# Designing a minibinder against a Gilvibacter STAS/SEC14 domain-containing protein

Let's begin with the surface our binder covers. It is a mostly helical patch on a STAS/SEC14 domain-containing protein from Gilvibacter, where positively charged side chains lie beside hydrophobic ones.

Here is the target: MYFKESNYANQAIETLELPYATFYFLDNIIISEIAQGVTYSLEKAYPMIEMAKQIYGTDAEVGYISNRVHQYAVKPRDWMRFFKDNSCVKAVGLVSYTPVGLTNILFEKVFIPTSTKRFSSLDHAIAWTRSRIDPNPRLQQLIG

And here is the starting binder, 71 residues long: MDLLEQLGLTDEQKKTFRRILRDYRAKLRANGGRPFIEEVDPLFEEFKKALGGDDARAEAAVTVAVILAKQ

Predicted structure:
Amino acid sequence: MYFKESNYANQAIETLELPYATFYFLDNIIISEIAQGVTYSLEKAYPMIEMAKQIYGTDAEVGYISNRVHQYAVKPRDWMRFFKDNSCVKAVGLVSYTPVGLTNILFEKVFIPTSTKRFSSLDHAIAWTRSRIDPNPRLQQLIG
Amino acid sequence: MDLLEQLGLTDEQKKTFRRILRDYRAKLRANGGRPFIEEVDPLFEEFKKALGGDDARAEAAVTVAVILAKQ
């Protein structure tokens, strides 16, 4: 299920659309939808990281959800690079819809040093991730 | 599932893989079982050398080695 088709579609504060990915920014949750066949890397994550800093500030706890509506590649050790500089990410939801996607997630989880869970439902991933992070007071004032 | 067999290694490459894995497992144990990228990145270079300079095969070997070392 695409994020725009979810029960949470109206909760996006910002959307970042790039040729290789779309990122949705909710209340302290980032949802990625990477394009088919992309090799995702830390460099490709930089625009999303910078926008997250603008929206959430540098002290917020953030959840990250990879909504794998398409198949893409990521080097599992790049998760380690990401977390070396982005320890504010306190929960990772990995949503897969195919058996191959599930296998890839099982390998990737080994490299992710924070709370990580696999889901087959985007709505369940959002609910779980939200329960793992503290609300951002700054963002709560903006959302109202 | 035998992750090592999925790498398609020759018998000589398997011996090299097992040596690299043994050495990495010792480092991982010394770090309290926590992988650090500074110790994982050198594995890529070792496997790339051992597997004929093939980046894709080296990446797969690193992934399998880290999984097996954590078991």

On the target, Lys75, Arg77, Arg81 and Lys84 supply the charge, while Pro76, Met80, Phe107, Val110 and Phe111 are nonpolar. The binder meets them mainly with helices 3 and 4.

Every structure and outcome we discuss is computed, not measured. In each trial, a script makes substitutions in the best design so far, which we call the template.

## Trial 1: proline 35 to leucine

The leucine 35 variant is predicted to bind the target better. In this binder loop, proline only grazes the target's Met80, whereas leucine rests against Met80 and Phe111. A longer nonpolar side chain probably covers them more fully. This becomes the template.

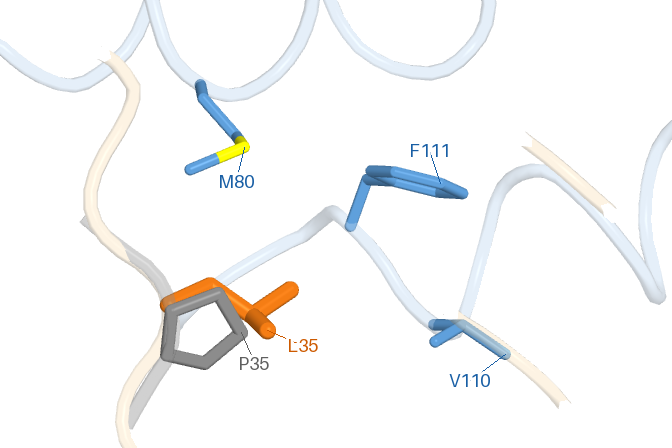
Proline 35 to leucine near target Met80, Val110 and Phe111, with the old side chain gray, the new one orange and target residues blue. Each close-up shows one of several predicted models, with close polar atoms joined by dashes; the text goes by what most predictions agree on, which may be fewer bonds.

## Trial 2: isoleucine 37 to leucine, glutamate 59 to aspartate

Against the template, this variant loses heavily on predicted affinity. On helix 3, Leu37 still meets the target's Met80 and Arg81. On helix 4, Asp59 keeps the salt bridge to target Arg77 and adds one to Lys75. The binder's Glu38 loses its bridge to Lys84, but these contacts hardly explain so large a drop.

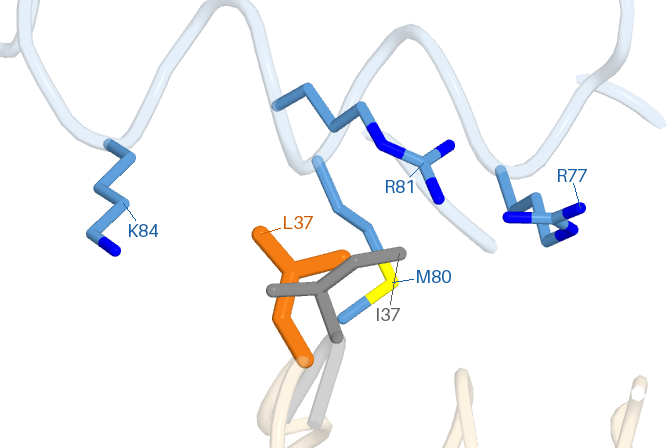
Isoleucine 37 to leucine, with target Arg77, Met80, Arg81 and Lys84.

## Trial 3: glutamine 6 to leucine, threonine 63 to serine

Modelled in complex with the target, this variant is seemingly a stronger binder. On helix 1, Gln6 has no lasting contact, but Leu6 reaches the target's Phe107. On helix 4, Thr63 touches target Pro76, Phe107 and Phe111, while the smaller Ser63 lies against Phe107 and hydrogen-bonds to its backbone.

The binder's Val64 also joins Phe107, as Leu3 leaves it and Ile67 shifts to target Leu106. The binder appears to resettle around the aromatic ring, though we cannot credit either substitution alone. Both enter the template.

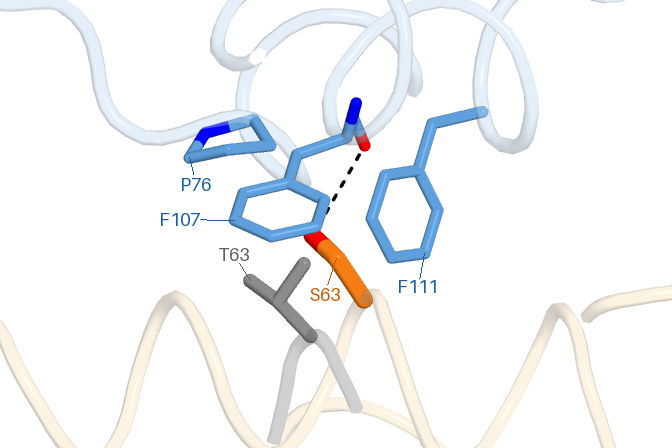
Threonine 63 to serine, with target Pro76, Phe107 and Phe111.

## Trial 4: leucine 35 to phenylalanine, alanine 60 to glycine

This variant is expected to bind the target worse. Phe35 adds target Met80 to the Phe111 contact that leucine now makes, but on helix 4, Gly60 all but loses alanine's contact with target Phe107. Glycine may leave a gap or loosen the helix, or the new ring may fit poorly. The template stays.

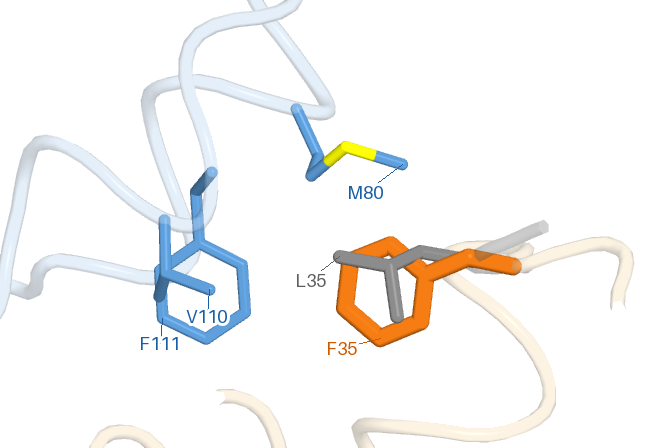
Leucine 35 to phenylalanine, with target Met80, Val110 and Phe111.

## Trial 5: leucine 35 to proline, serine 63 to alanine

Against the template, this pair loses on computed affinity. Pro35 gives up the target's Phe111 and merely brushes Met80 and Val110. Ala63 still touches target Phe107 but has no hydroxyl for the backbone hydrogen bond. Either loss could be responsible.

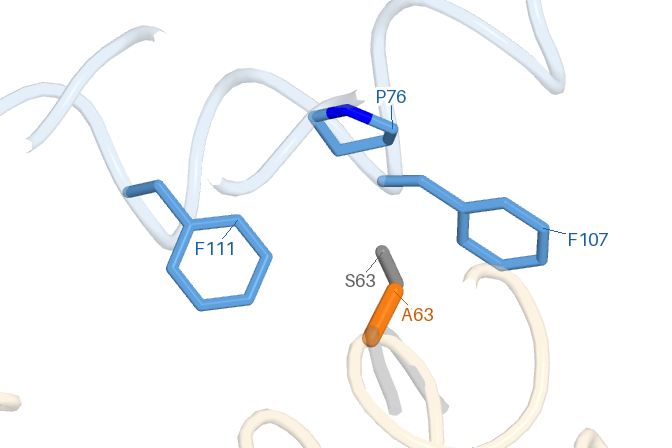
Serine 63 to alanine, with target Pro76, Phe107 and Phe111.

## Trial 6: phenylalanine 44 to glycine, glutamate 59 to arginine

As modelled, this variant seems a far weaker binder. In the template, Phe44 on helix 3 leans on the target's Arg77, and Glu59 pairs with that arginine's charge. The variant cannot be placed reliably, so we can only infer the harm from removing the ring and putting a positive charge beside target Lys75 and Arg77.

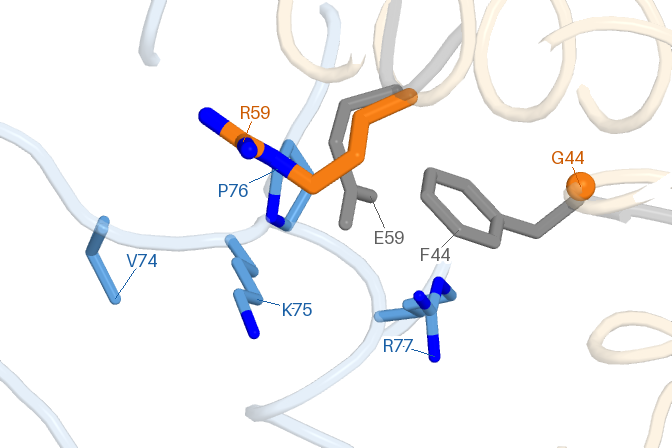
Phenylalanine 44 to glycine and glutamate 59 to arginine, laid onto the template's pose beside target Val74, Lys75, Pro76 and Arg77.

## Trial 7: phenylalanine 44 to glutamate

The glutamate 44 variant is predicted to bind much worse. Notice that it forms salt bridges with the target's Lys75 and Arg77, where phenylalanine simply lies against Arg77. However, the binder's Glu59 loses its own bridge to Arg77. The new acid may compete with an existing partner while sacrificing a useful aromatic surface.

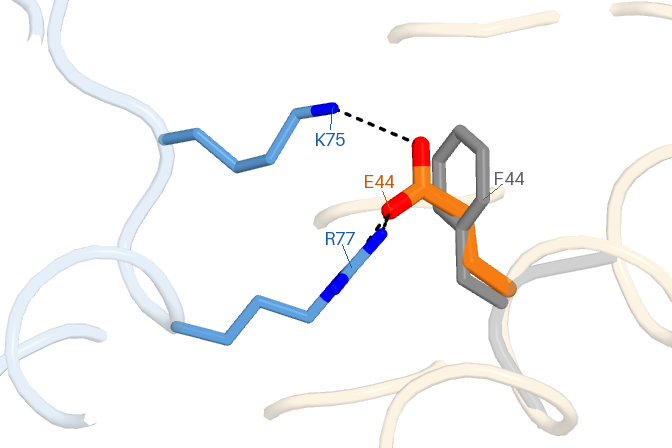
Phenylalanine 44 to glutamate, with target Lys75 and Arg77.

## Trial 8: phenylalanine 44 to tryptophan, serine 63 to valine

Against the template, this variant loses badly on predicted affinity. Trp44 keeps the contact with target Arg77. Val63 touches target Pro76, Phe107 and Phe111, but the hydrogen bond is gone, and the binder's Leu6 and Val64 come off Phe107. This resembles the arrangement with threonine, suggesting that a branched residue at 63 changes the seating, although tryptophan's bulk may also contribute.

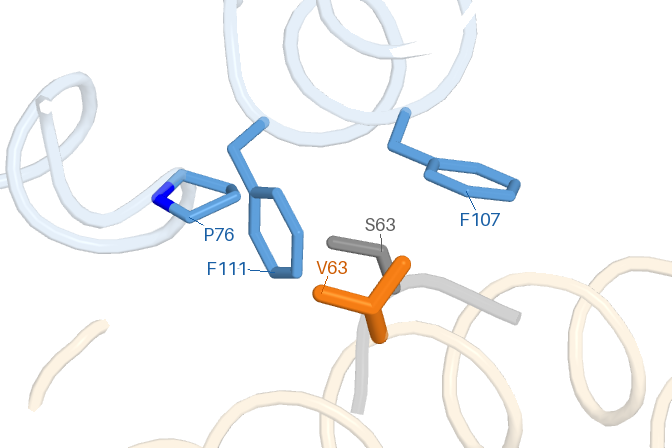
Serine 63 to valine, with target Pro76, Phe107 and Phe111.

## Trial 9: valine 40 to tyrosine

The tyrosine 40 variant, modelled on the target, is seemingly a much weaker binder. From helix 3, valine nestles against the target's Arg77, Met80 and Phe111. Tyrosine adds Pro76, and new salt bridges form to target Lys75. But the binder's Asp41 loses its bridge to Arg81, and Phe44 comes off Arg77. The large ring probably displaces its neighbours.

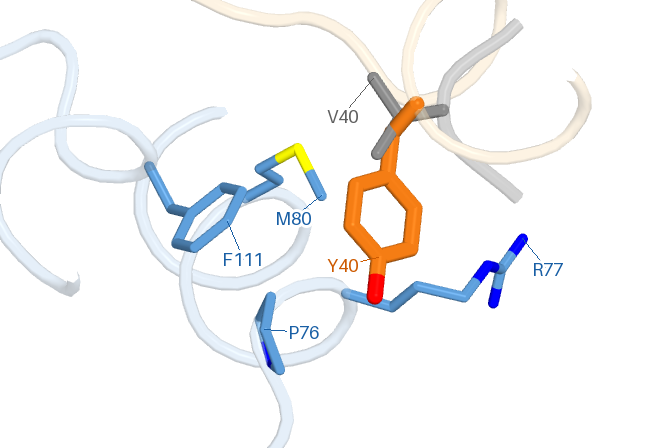
Valine 40 to tyrosine, with target Pro76, Arg77, Met80 and Phe111.

## Trial 10: aspartate 41 to proline

The proline 41 variant is expected to bind far worse. Aspartate bridges the target's Arg77 and Arg81, whereas the variant yields no dependable binding geometry. Proline removes the charge and may also distort helix 3, and we cannot separate those effects.

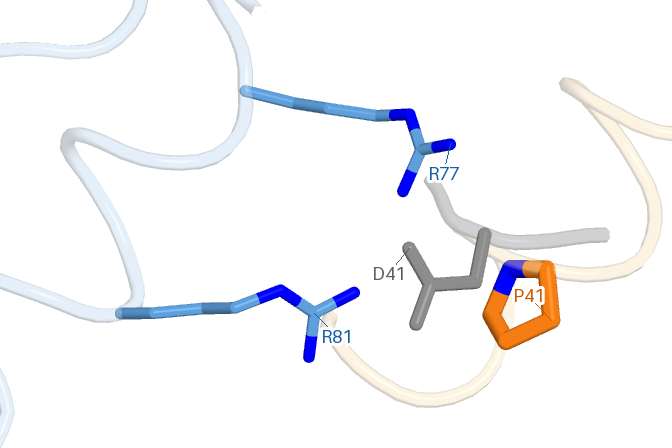
Aspartate 41 to proline, laid onto the template's pose beside target Arg77 and Arg81.

## Trial 11: leucine 6 to phenylalanine, glutamate 59 to arginine

Against the template, this variant loses by a wide margin on computed affinity. Its position on the target is uncertain, so we cannot say what replaces Leu6 against target Phe107, or Glu59 against Lys75 and Arg77. Arg59 is shared with trial 6, which suggests charge repulsion, but neither trial isolates it.

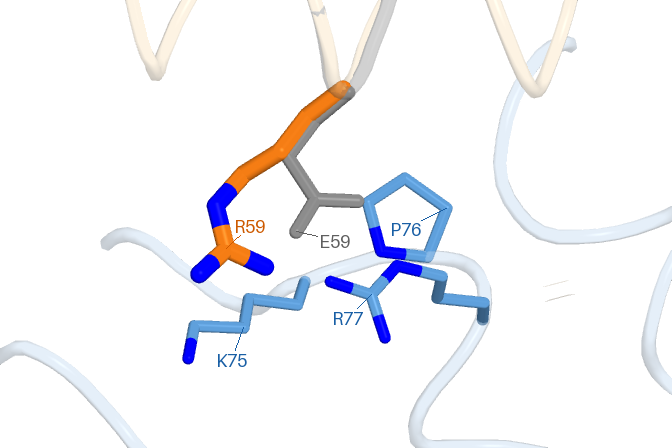
Glutamate 59 to arginine, laid onto the template's pose beside target Lys75, Pro76 and Arg77.

## Trial 12: leucine 6 to tyrosine, phenylalanine 44 to leucine

In the modelled complex, this variant seems a weaker binder. Tyr6 keeps target Phe107 and adds Thr103, and Leu44 still touches target Arg77, so no lost contact explains the result. Perhaps an aromatic face suits arginine's flat, charged group better, or tyrosine fits less comfortably at 6.

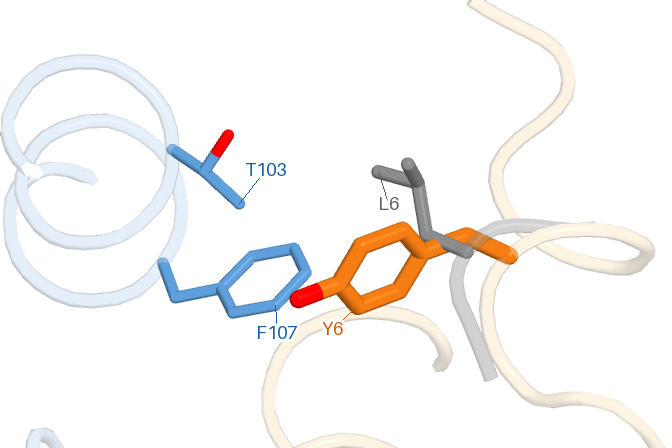
Leucine 6 to tyrosine, with target Thr103 and Phe107.

## Trial 13: arginine 18 to tyrosine, aspartate 55 to glutamate

This variant is predicted to bind the target better. Neither position 18 on helix 2 nor position 55 on helix 4 holds a persistent target contact, before or after. The contacts leave the gain unexplained, though an effect on the binder's own fold is possible. Both substitutions join the template.

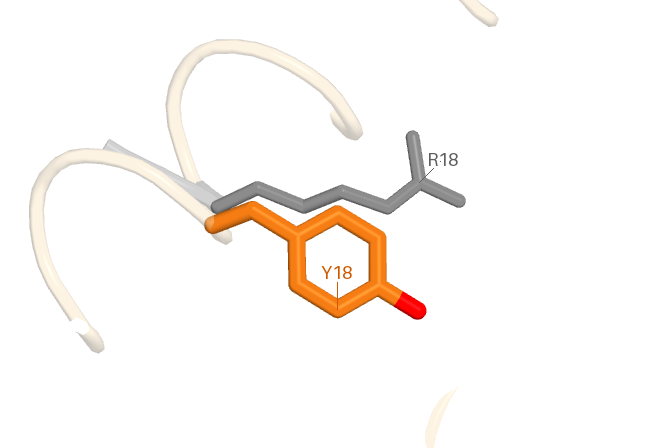
Arginine 18 to tyrosine, with no target residue close enough to draw.

## Trial 14: leucine 4 to valine

Against the template, the valine 4 variant ties on predicted affinity. Neither side chain engages the target steadily from this spot on helix 1, which may be why shortening it matters little. We keep leucine.

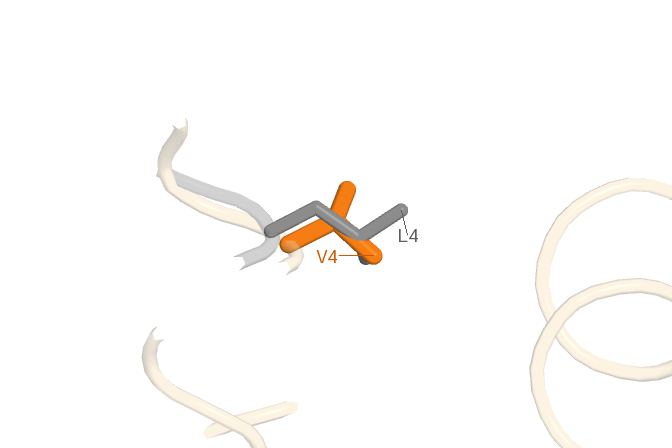
Leucine 4 to valine, with no target residue near enough to show.

## Trial 15: valine 66 to alanine

The alanine 66 variant, modelled with the target, is seemingly no different as a binder. From helix 4, alanine still reaches the target's Val110 and Phe111, while the binder's Leu35 picks up Val110 and Ile37 picks up Arg77. These adjustments may offset the smaller side chain. Valine stays.

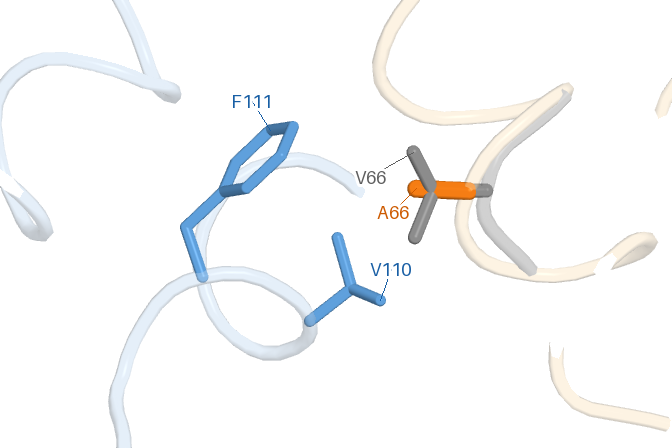
Valine 66 to alanine, with target Val110 and Phe111.

## Trial 16: glutamate 59 to aspartate

The aspartate 59 variant is expected to bind worse. The salt bridge to target Arg77 survives, but the side chain now rests on Pro76 instead of Lys75. With the charge unchanged, the shorter reach probably fits these particular surroundings less well.

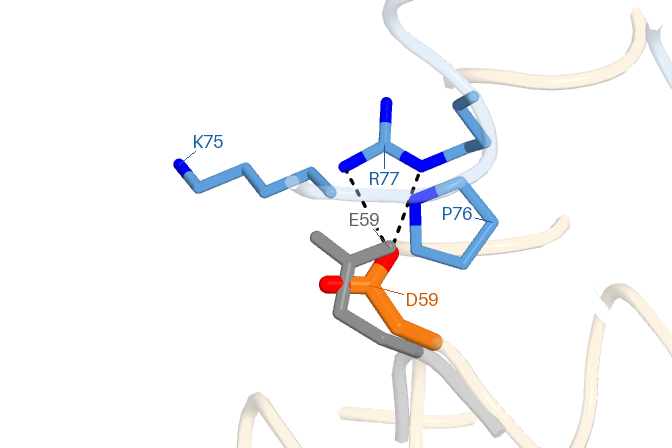
Glutamate 59 to aspartate, with target Lys75, Pro76 and Arg77.

## Trial 17: glutamate 46 to arginine

Against the template, the arginine 46 variant ties on computed affinity. This helix 3 position has no stable target partner with either residue, which probably explains why it tolerates a charge reversal. We keep glutamate.

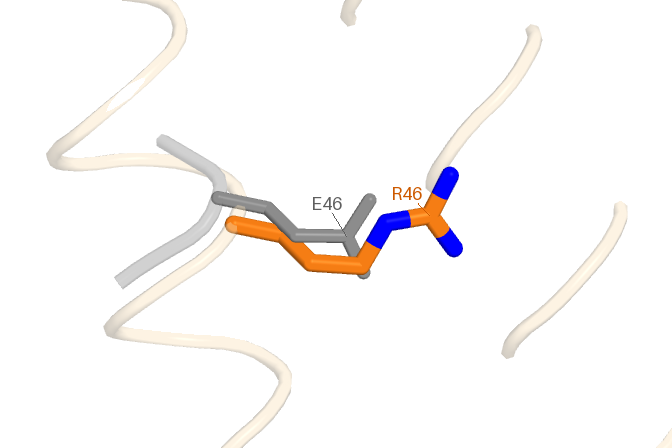
Glutamate 46 to arginine, with no target residue close enough to draw.

## Trial 18: valine 40 to leucine, glutamate 59 to aspartate

Modelled in complex, this variant seems to bind about as well as the template, which stays. Leu40 keeps the target's Met80 and Phe111 but leaves Arg77, which the binder's Ile37 now touches. Asp59 retains the Arg77 bridge and the Lys75 contact, and adds Pro76. Since aspartate alone does worse, leucine appears to compensate for it.

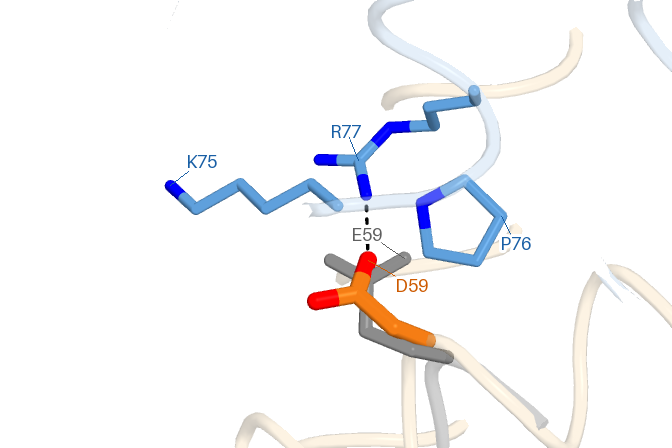
Glutamate 59 to aspartate in the paired variant, with target Lys75, Pro76 and Arg77.

## The resulting design and what this target wants

Our best design is the template from trial 13, predicted to bind far better than the start, with a confidently modelled interface. It carries glutamine 6 to leucine, arginine 18 to tyrosine, proline 35 to leucine, aspartate 55 to glutamate and threonine 63 to serine.

Here is its sequence: MDLLELLGLTDEQKKTFYRILRDYRAKLRANGGRLFIEEVDPLFEEFKKALGGDEARAEAAVSVAVILAKQ

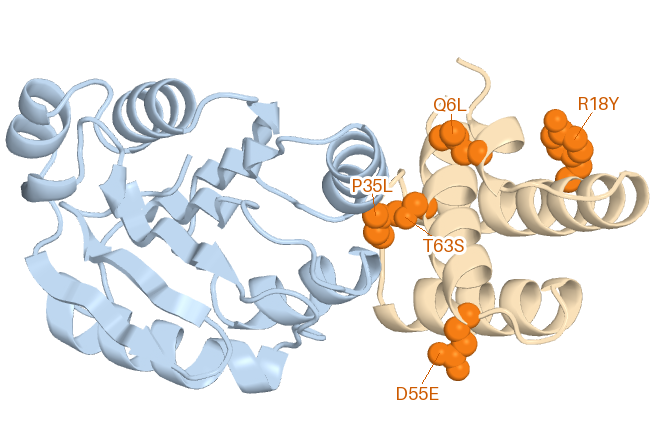
The whole final complex, with the target pale blue, the binder pale orange and side chains that differ from the start as orange spheres.

So what should we take away? Facing the target's Lys75, Arg77 and Arg81, the predictions favor aspartate at binder position 41, glutamate at 59 and phenylalanine at 44. Over the target's Met80 and Phe111, they favor moderately sized nonpolar residues, here Leu35, Ile37 and Val40. Around target Phe107, they favor Leu6 together with a small hydrogen-bond donor, Ser63, flanked by Ala60 and Val64. The binder's Val62, Val66 and Ile67 complete the hydrophobic face, with alanine tolerated at 66.

The predictions argue against tyrosine at 40, proline at 41 and an extra acid at 44. With less certainty, because these changes come paired with others, they also argue against arginine at 59 and against removing the hydroxyl at 63.